Mutations in a minibinder designed against a bacterial pyrophosphokinase

The target was 2-amino-4-hydroxy-6-hydroxymethyldihydropteridine pyrophosphokinase from Marseilla massiliensis, with the sequence: MNSLTDSSRKSSSSNPLTHRVIIALGSNADHEANLNRALTLIGGVVDISRQTPAMWTEPVGKAAGMFLNSMVAGQTSLTLDELTEATKLMEAQCGRSAQGTAAGRIDIDIDILDYDGLRLHPDDWNRSYIKQLMKHI

The starting design was an 87-residue minibinder: MLTREDLYRENREIFAELLEKAKRDKSKRDIITEHGVKLKAPDGRLYDVDVYIERNRRRRRLMMLVTFKNPPPGANAAYVFSERLPR

In silico complex, binder last:
């Protein structure tokens, strides 16, 4: 039985099984290790097409130290609900806990900012570092 | 390339055991972890994975994140599986 490969077949954002996503990452502890681990995990469910350089920002709220932030764009076959739950599991695997968060430690935050054009976390889109990272996407 | 479907097909019994264990877990934990799990790849070899399982009671869903310590060639480092629960 012959197997045909159509190399002219394009992947398209109109394919109902794939969705365009923009995901922000941030860490204030073991910064590069946690960003790299999170990116590796995200790569298992998102076909990443763009990744920004990392950018340092000052902590806000209860956070105890400087954040290292990055952003990726890509496509996923997961629904928004599934991707949201998957990122929660990925945060847990990177050590995120309620106890650590109460102490101001954010091993990793993984936030879905855009899903098929639906903007999530609308207040974040106007923040300076989000605007800067978006220039690389 | 090792697909999610290939990995599931090679490991049906282990996945069923992990999901049944998570369904029967009486703790209040939303996330259950299993370390030291070995999965078989289509090359016939066993690979170490960590497994994180979320029990989403509102959606009646189990979601499993499987992460290879040393992935086989052509594999993703992580895979996500889900199972809907009947009422």
């Amino acid at each position: 039985m012959n197997s045909l490969t159509d190399s002219s077949r394009k992947s398209s954002s109109s394919n109902p099984l794939t969705h365009r996503v923009i995901i922000a990452l941030g860490s204030n502890a073991d910064h590069e290790a946690n960003l790299n681990r999170a990116l590796t995990l995200i790569g298992g469910v998102v076909d990443i097409s763009r990744q920004t350089p990392a950018m340092w920002t000052e902590p806000v709220g209860k956070a105890a130290g400087m954040f290292l932030n990055s952003m990726v764009a890509g496509q996923t076959s997961l629904t928004l609900d599934e991707l949201t739950e998957a990122t929660k599991l990925m945060e847990a695997q990177c050590g995120r806990s309620a106890q650590g968060t109460a102490a101001g430690r954010i091993d990793i935050d993984i936030d879905i900012l855009d899903y098929d054009g639906l903007r999530l976390h609308p207040d974040d889109w106007n923040r300076s570092y989000i605007k800067q990272l978006m220039k690389h996407i | 390339m090792l697909t999610r479907e290939d990995l599931y097909r090679e490991n049906r019994e282990i996945f069923a055991e992990l999901l049944e264990k998570a369904k029967r877990d009486k703790s209040k934990r939303d996330i259950i972890t299993e370390h030291g799990v070995k999965l078989k790849a289509p090359d016939g070899r066993l690979y170490d994975v960590d497994v994180y399982i979320e029990r989403n009671r509102r959606r009646r869903r189990l979601m499993m994140l499987v992460t290879f310590k040393n992935p086989p060639p052509g594999a993703n480092a992580a895979y996500v599986f889900s199972e809907r629960l009947p009422r």

The site lay mainly on two helical stretches of the target. Leu41, Val45, Ala86, Leu89, Met90 and Ala92 formed a nonpolar surface, with Gln93 at one end and Asp81, Glu82, Glu85 and Lys88 toward the other. The binder covered it with four strands and adjoining loops. All structures and binding effects described here were predicted by computer, not measured. Each mutant was built from the best design so far, the incumbent, and compared with it. All mutations were in the binder.

The first mutant combined tyrosine 52 to threonine with leucine 65 to lysine, and it ranked lower. Tyr52, on the second strand, had rested against target Ala92 and Gln93, and Leu65, on the third, against target Leu89 and Met90. The binder adopted a different pose, with Thr52 grazing target Leu17 and Lys65 meeting target Ser77 and forming a salt bridge to Glu82. Placing a charge on a nonpolar patch may have displaced it, although the mutations were not separated.

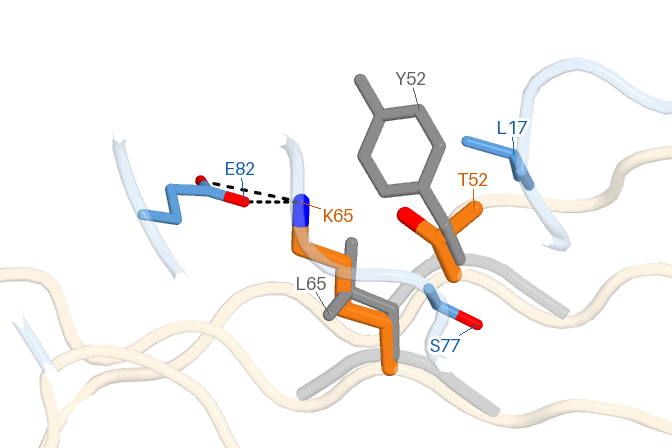
Leucine 65 to lysine and tyrosine 52 to threonine near target Leu17, Ser77 and Glu82, with the old binder overlaid on the new pose, old side chains gray, new ones orange and target residues blue. Each close-up shows one of several predicted models, with close polar atoms joined by dashes; only those that persist from model to model count as bonds in the text.

Asparagine 56 to tyrosine, paired with serine 82 to glycine, was predicted to bind far worse. The original residues, on the second and fourth strands, had only brushed target Glu85 and Glu82, respectively. The mutant had no reliable pose. Such light contacts did not explain the result, though tyrosine adds bulk and glycine can destabilize a strand.

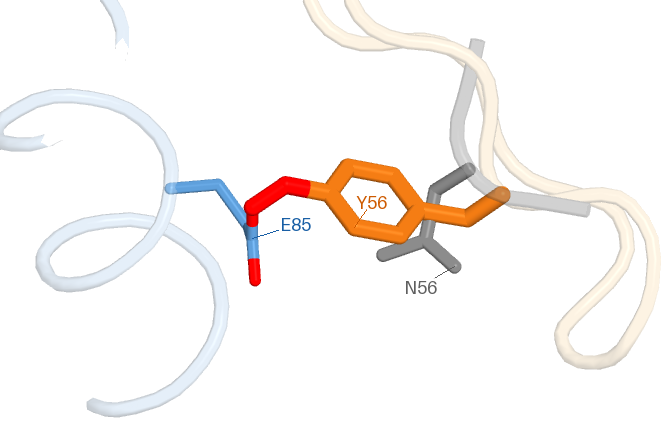
Asparagine 56 to tyrosine, shown with target Glu85.

Alanine 78 to tyrosine also ranked far lower. Ala78, on the fourth strand, had set its methyl group against target Leu41, and with tyrosine no binding arrangement could be modelled confidently. The ring probably did not fit where the strand ran close to the helix.

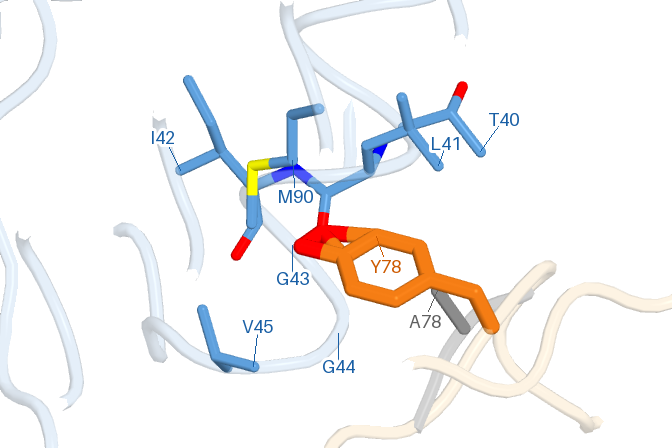
Alanine 78 to tyrosine, shown with target Thr40 through Val45 and Met90.

Tyrosine 52 to histidine ranked far higher and became the incumbent. His52 kept the contacts with target Ala92 and Gln93, added one with Leu89 and hydrogen-bonded to Gln93. Binder Asp50 also gained a hydrogen bond to target Gln93, while binder Thr67 lost its own, and binder Arg4 reached target Leu4. The smaller ring may have let the strand settle more snugly on the helix.

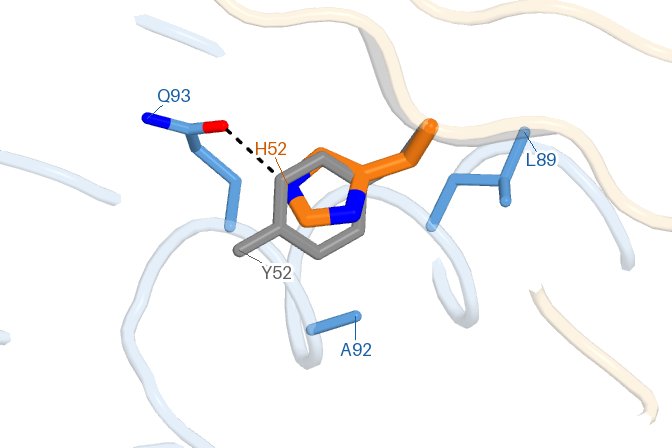
Tyrosine 52 to histidine beside target Leu89, Ala92 and Gln93, with the old binder overlaid on the new pose.

With aspartate 50 to lysine, predicted binding was far worse. Lys50, on the second strand, still lay against target Gln93 but lacked the aspartate's hydrogen bond, and binder Arg4 left target Leu4. These losses alone need not account for so large a drop; a long, positive side chain may have been poorly accommodated.

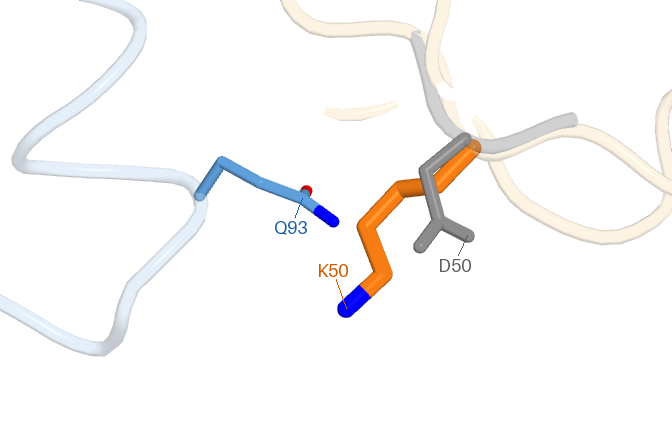
Aspartate 50 to lysine, shown with target Gln93.

Combining asparagine 76 to serine with serine 82 to histidine left the ranking essentially unchanged. In the binder's loop, Ser76 only skimmed target Gly44, which the asparagine had covered. His82 exchanged a backbone hydrogen bond with target Ser3 for packing and a hydrogen bond with target Glu82. The gains and losses may have cancelled, or each may have mattered little.

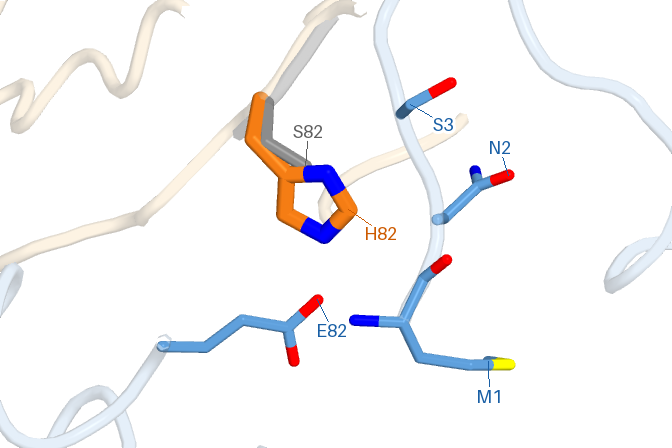
Serine 82 to histidine, shown with target Met1, Asn2, Ser3 and Glu82.

Phenylalanine 81 to valine ranked about level with the incumbent. Phe81, on the fourth strand, had leaned on target Leu4, whereas valine made no lasting contact. The pose shifted, and binder Arg4 and Asp50 lost their packing with target Leu4 and Gln93, respectively. The target's N-terminal segment appeared to contribute little.

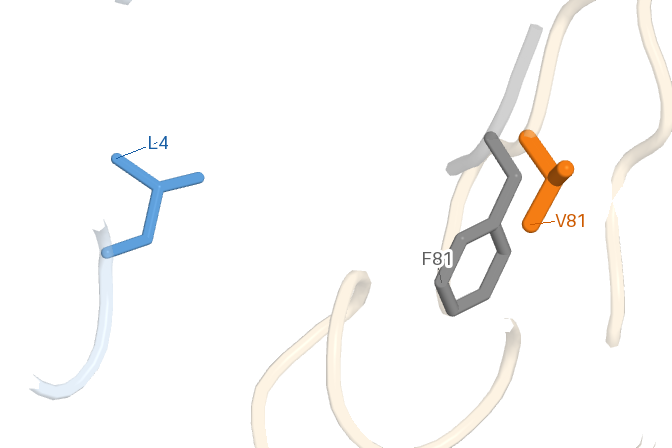
Phenylalanine 81 to valine, shown with target Leu4.

The mutant carrying glutamate 83 to proline was predicted to bind worse. Glu83 had scarcely reached target Ser3, and proline had no stable partner. However, the pose moved and binder Met63 came away from target Ala86 and Leu89, although binder Arg59 gained a salt bridge to target Glu85. Proline lacks a backbone amide hydrogen and may have distorted the fourth strand, disturbing its neighbor.

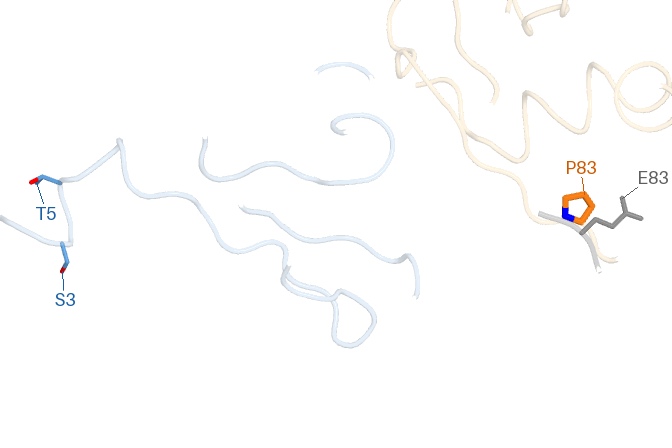
Glutamate 83 to proline, shown with target Ser3 and Thr5.

Phenylalanine 81 to leucine made no appreciable difference to the ranking. As with valine, the pose shifted, and both this position and binder Arg4 lost touch with target Leu4. This supported the view that the aromatic contact was dispensable.

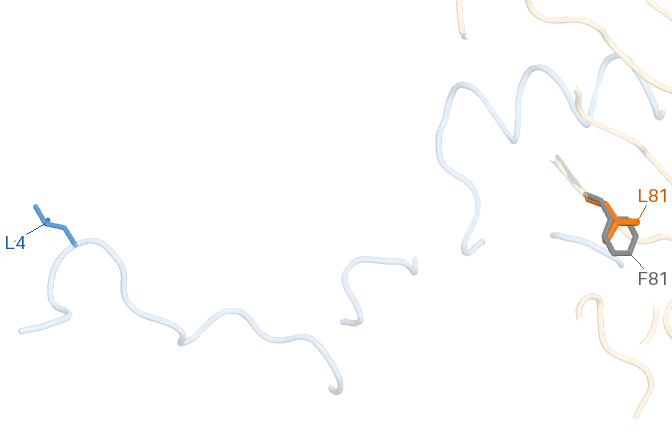
Phenylalanine 81 to leucine, shown with target Leu4.

Methionine 63 to tryptophan, together with glutamate 83 to leucine, ranked far lower. Met63, on the third strand, had spanned target Glu82, Glu85, Ala86 and Leu89, but tryptophan touched only the glutamates. Leu83 made no persistent contact, and binder Glu54 lost its packing on target Glu85. The rigid indole may have fitted the nonpolar surface poorly, but an effect of Leu83 could not be excluded.

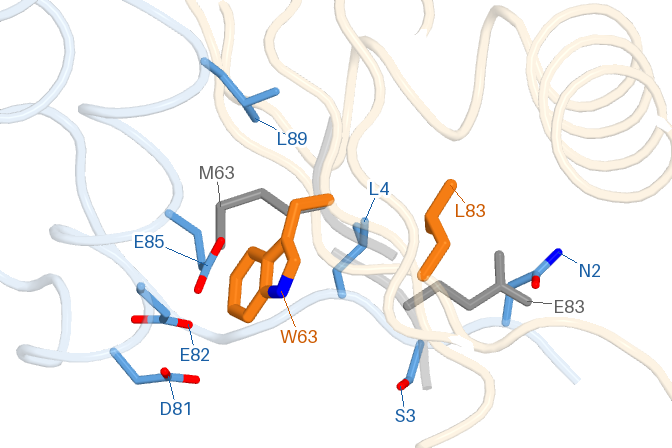
Methionine 63 to tryptophan and glutamate 83 to leucine, shown with target Asn2 through Leu4, Asp81, Glu82, Glu85 and Leu89.

Arginine 59 to lysine with methionine 63 to valine was predicted to bind better, and both mutations were carried forward. Lys59, in a loop, preserved the salt bridge to target Asp81. Val63 touched only target Glu85 and Leu89, but binder Val80 now reached target Leu78 and Ala86, and binder Asn76 hydrogen-bonded to the backbone of target Gly44. A salt bridge from binder Arg61 to target Glu85 was lost. Valine is compact and suits strands, which may have helped, but neither mutation could be credited alone. The Asn76 bond and the Val80 contact with Ala86 had also appeared in the tryptophan mutant, so they were not sufficient explanations.

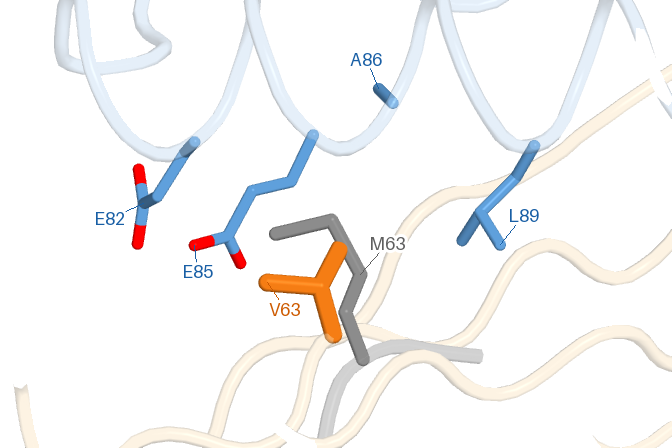
Methionine 63 to valine, shown with target Glu82, Glu85, Ala86 and Leu89.

Glutamate 54 to serine ranked higher and replaced the incumbent. Glu54, on the second strand, had held its negative charge close to that of target Glu85. Serine kept the contact with target Leu89 while lying against Glu85 and hydrogen-bonding to it. Exchanging repulsion for a small, neutral donor was the likely benefit.

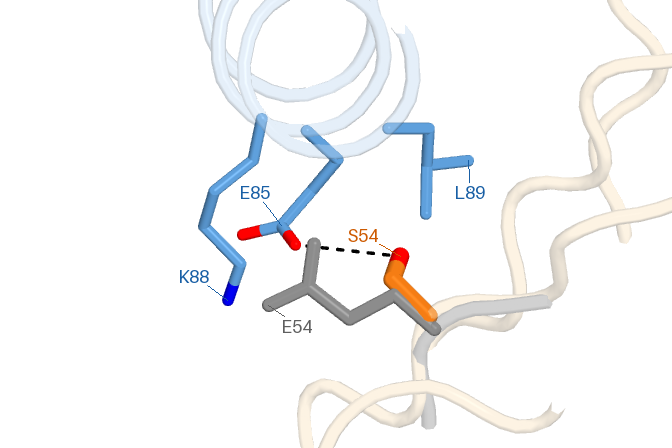
Glutamate 54 to serine, shown with target Glu85, Lys88 and Leu89.

For aspartate 50 to asparagine, predicted binding was about the same. The similarly sized amide retained the hydrogen bond to target Gln93, suggesting that a negative charge was unnecessary there.

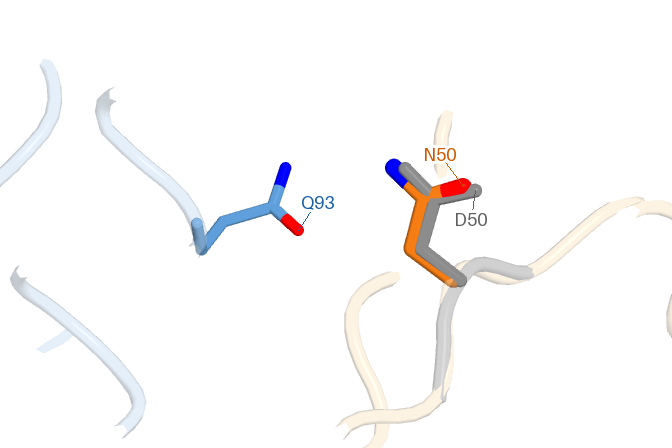
Aspartate 50 to asparagine, shown with target Gln93.

Aspartate 50 to threonine likewise held its rank. Threonine gave up the hydrogen bond and made only glancing contact with target Gln93. The earlier lysine result therefore more probably reflected length or positive charge than the missing bond.

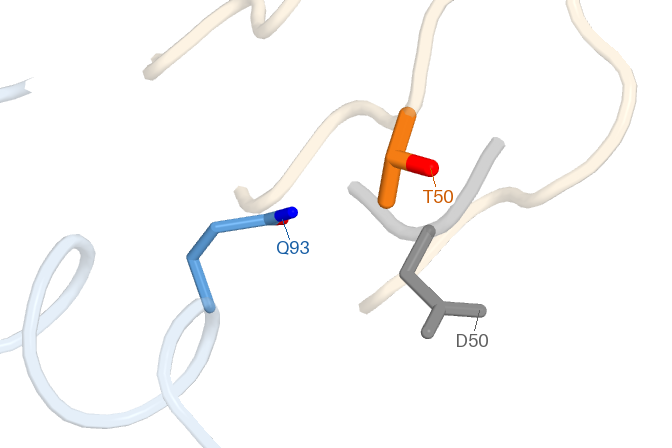
Aspartate 50 to threonine, shown with target Gln93.

Histidine 52 to leucine ranked on a par with the incumbent. Leucine covered target Leu89, Ala92 and Gln93 without a hydrogen bond, and binder Ser54 lost its packing on target Glu85. Histidine's advantage over tyrosine thus seemed to come from size and fit more than from hydrogen bonding.

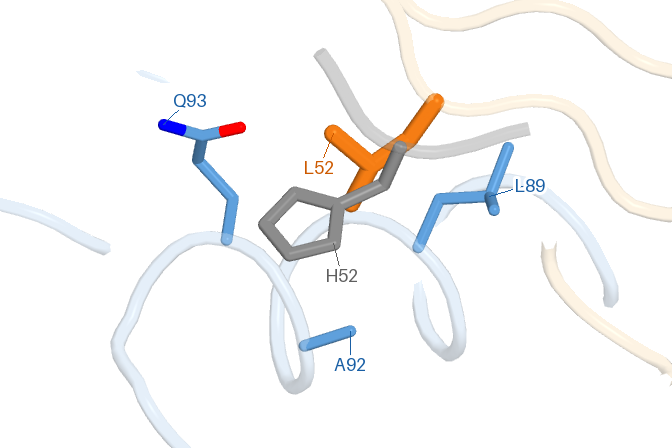
Histidine 52 to leucine, shown with target Leu89, Ala92 and Gln93.

Isoleucine 31 to methionine, combined with aspartate 50 to glutamate, was predicted to bind worse. On the first strand, Met31 kept the contact with target Leu89 and extended to Ala92, while Glu50 lost the hydrogen bond to target Gln93 and hardly touched it. Binder His52, Ser54 and Val63 lost packing with target Ala92, Glu85 and Leu89, respectively. Either longer side chain could have unsettled these neighbors.

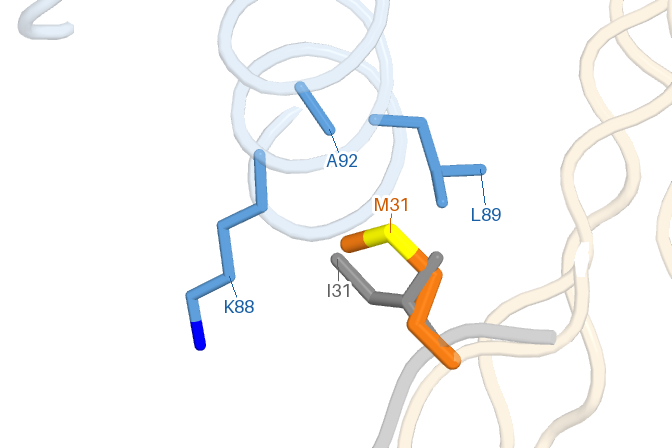
Isoleucine 31 to methionine, shown with target Lys88, Leu89 and Ala92.

The best design overall carried tyrosine 52 to histidine, glutamate 54 to serine, arginine 59 to lysine and methionine 63 to valine. It ranked far higher than the starting design, and its interface was predicted with confidence. Its sequence was: MLTREDLYRENREIFAELLEKAKRDKSKRDIITEHGVKLKAPDGRLYDVDVHISRNRRKRRLVMLVTFKNPPPGANAAYVFSERLPR

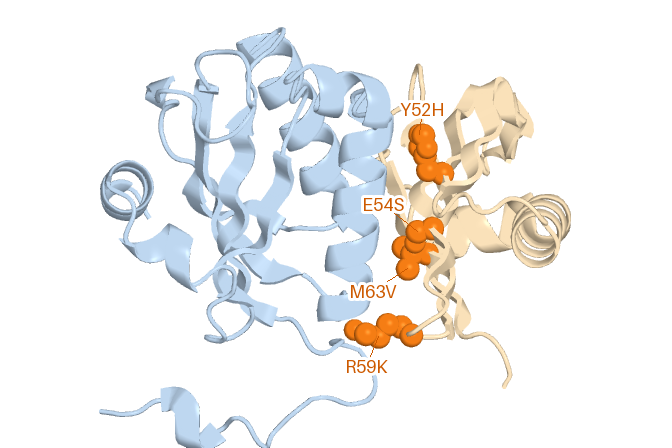
The final complex, with the target pale blue, the binder pale orange and side chains that differ from the start as orange spheres.

Overall, the predictions favored compact side chains around target Leu89. Binder Ile31, Val63 and Leu65 supplied nonpolar packing there, and position 52 accepted histidine or leucine. Binder Thr67, Ala78 and Val80 covered target Leu41 and Val45, with a small residue preferred at 78. Along the target's acidic edge, the favored design placed a neutral hydrogen-bond donor at binder position 54, facing Glu85, and positive residues at 59 and 61, facing Asp81 and Glu82. Binder position 50 tolerated short polar residues, and contact with the target's N-terminus appeared optional. The predictions argued against tyrosine at binder position 78, lysine at 50, proline at 83 and glutamate at 54. Lysine at 65, tryptophan at 63 and the other mutations in lower-ranking pairs remained suspect, but were never tested alone.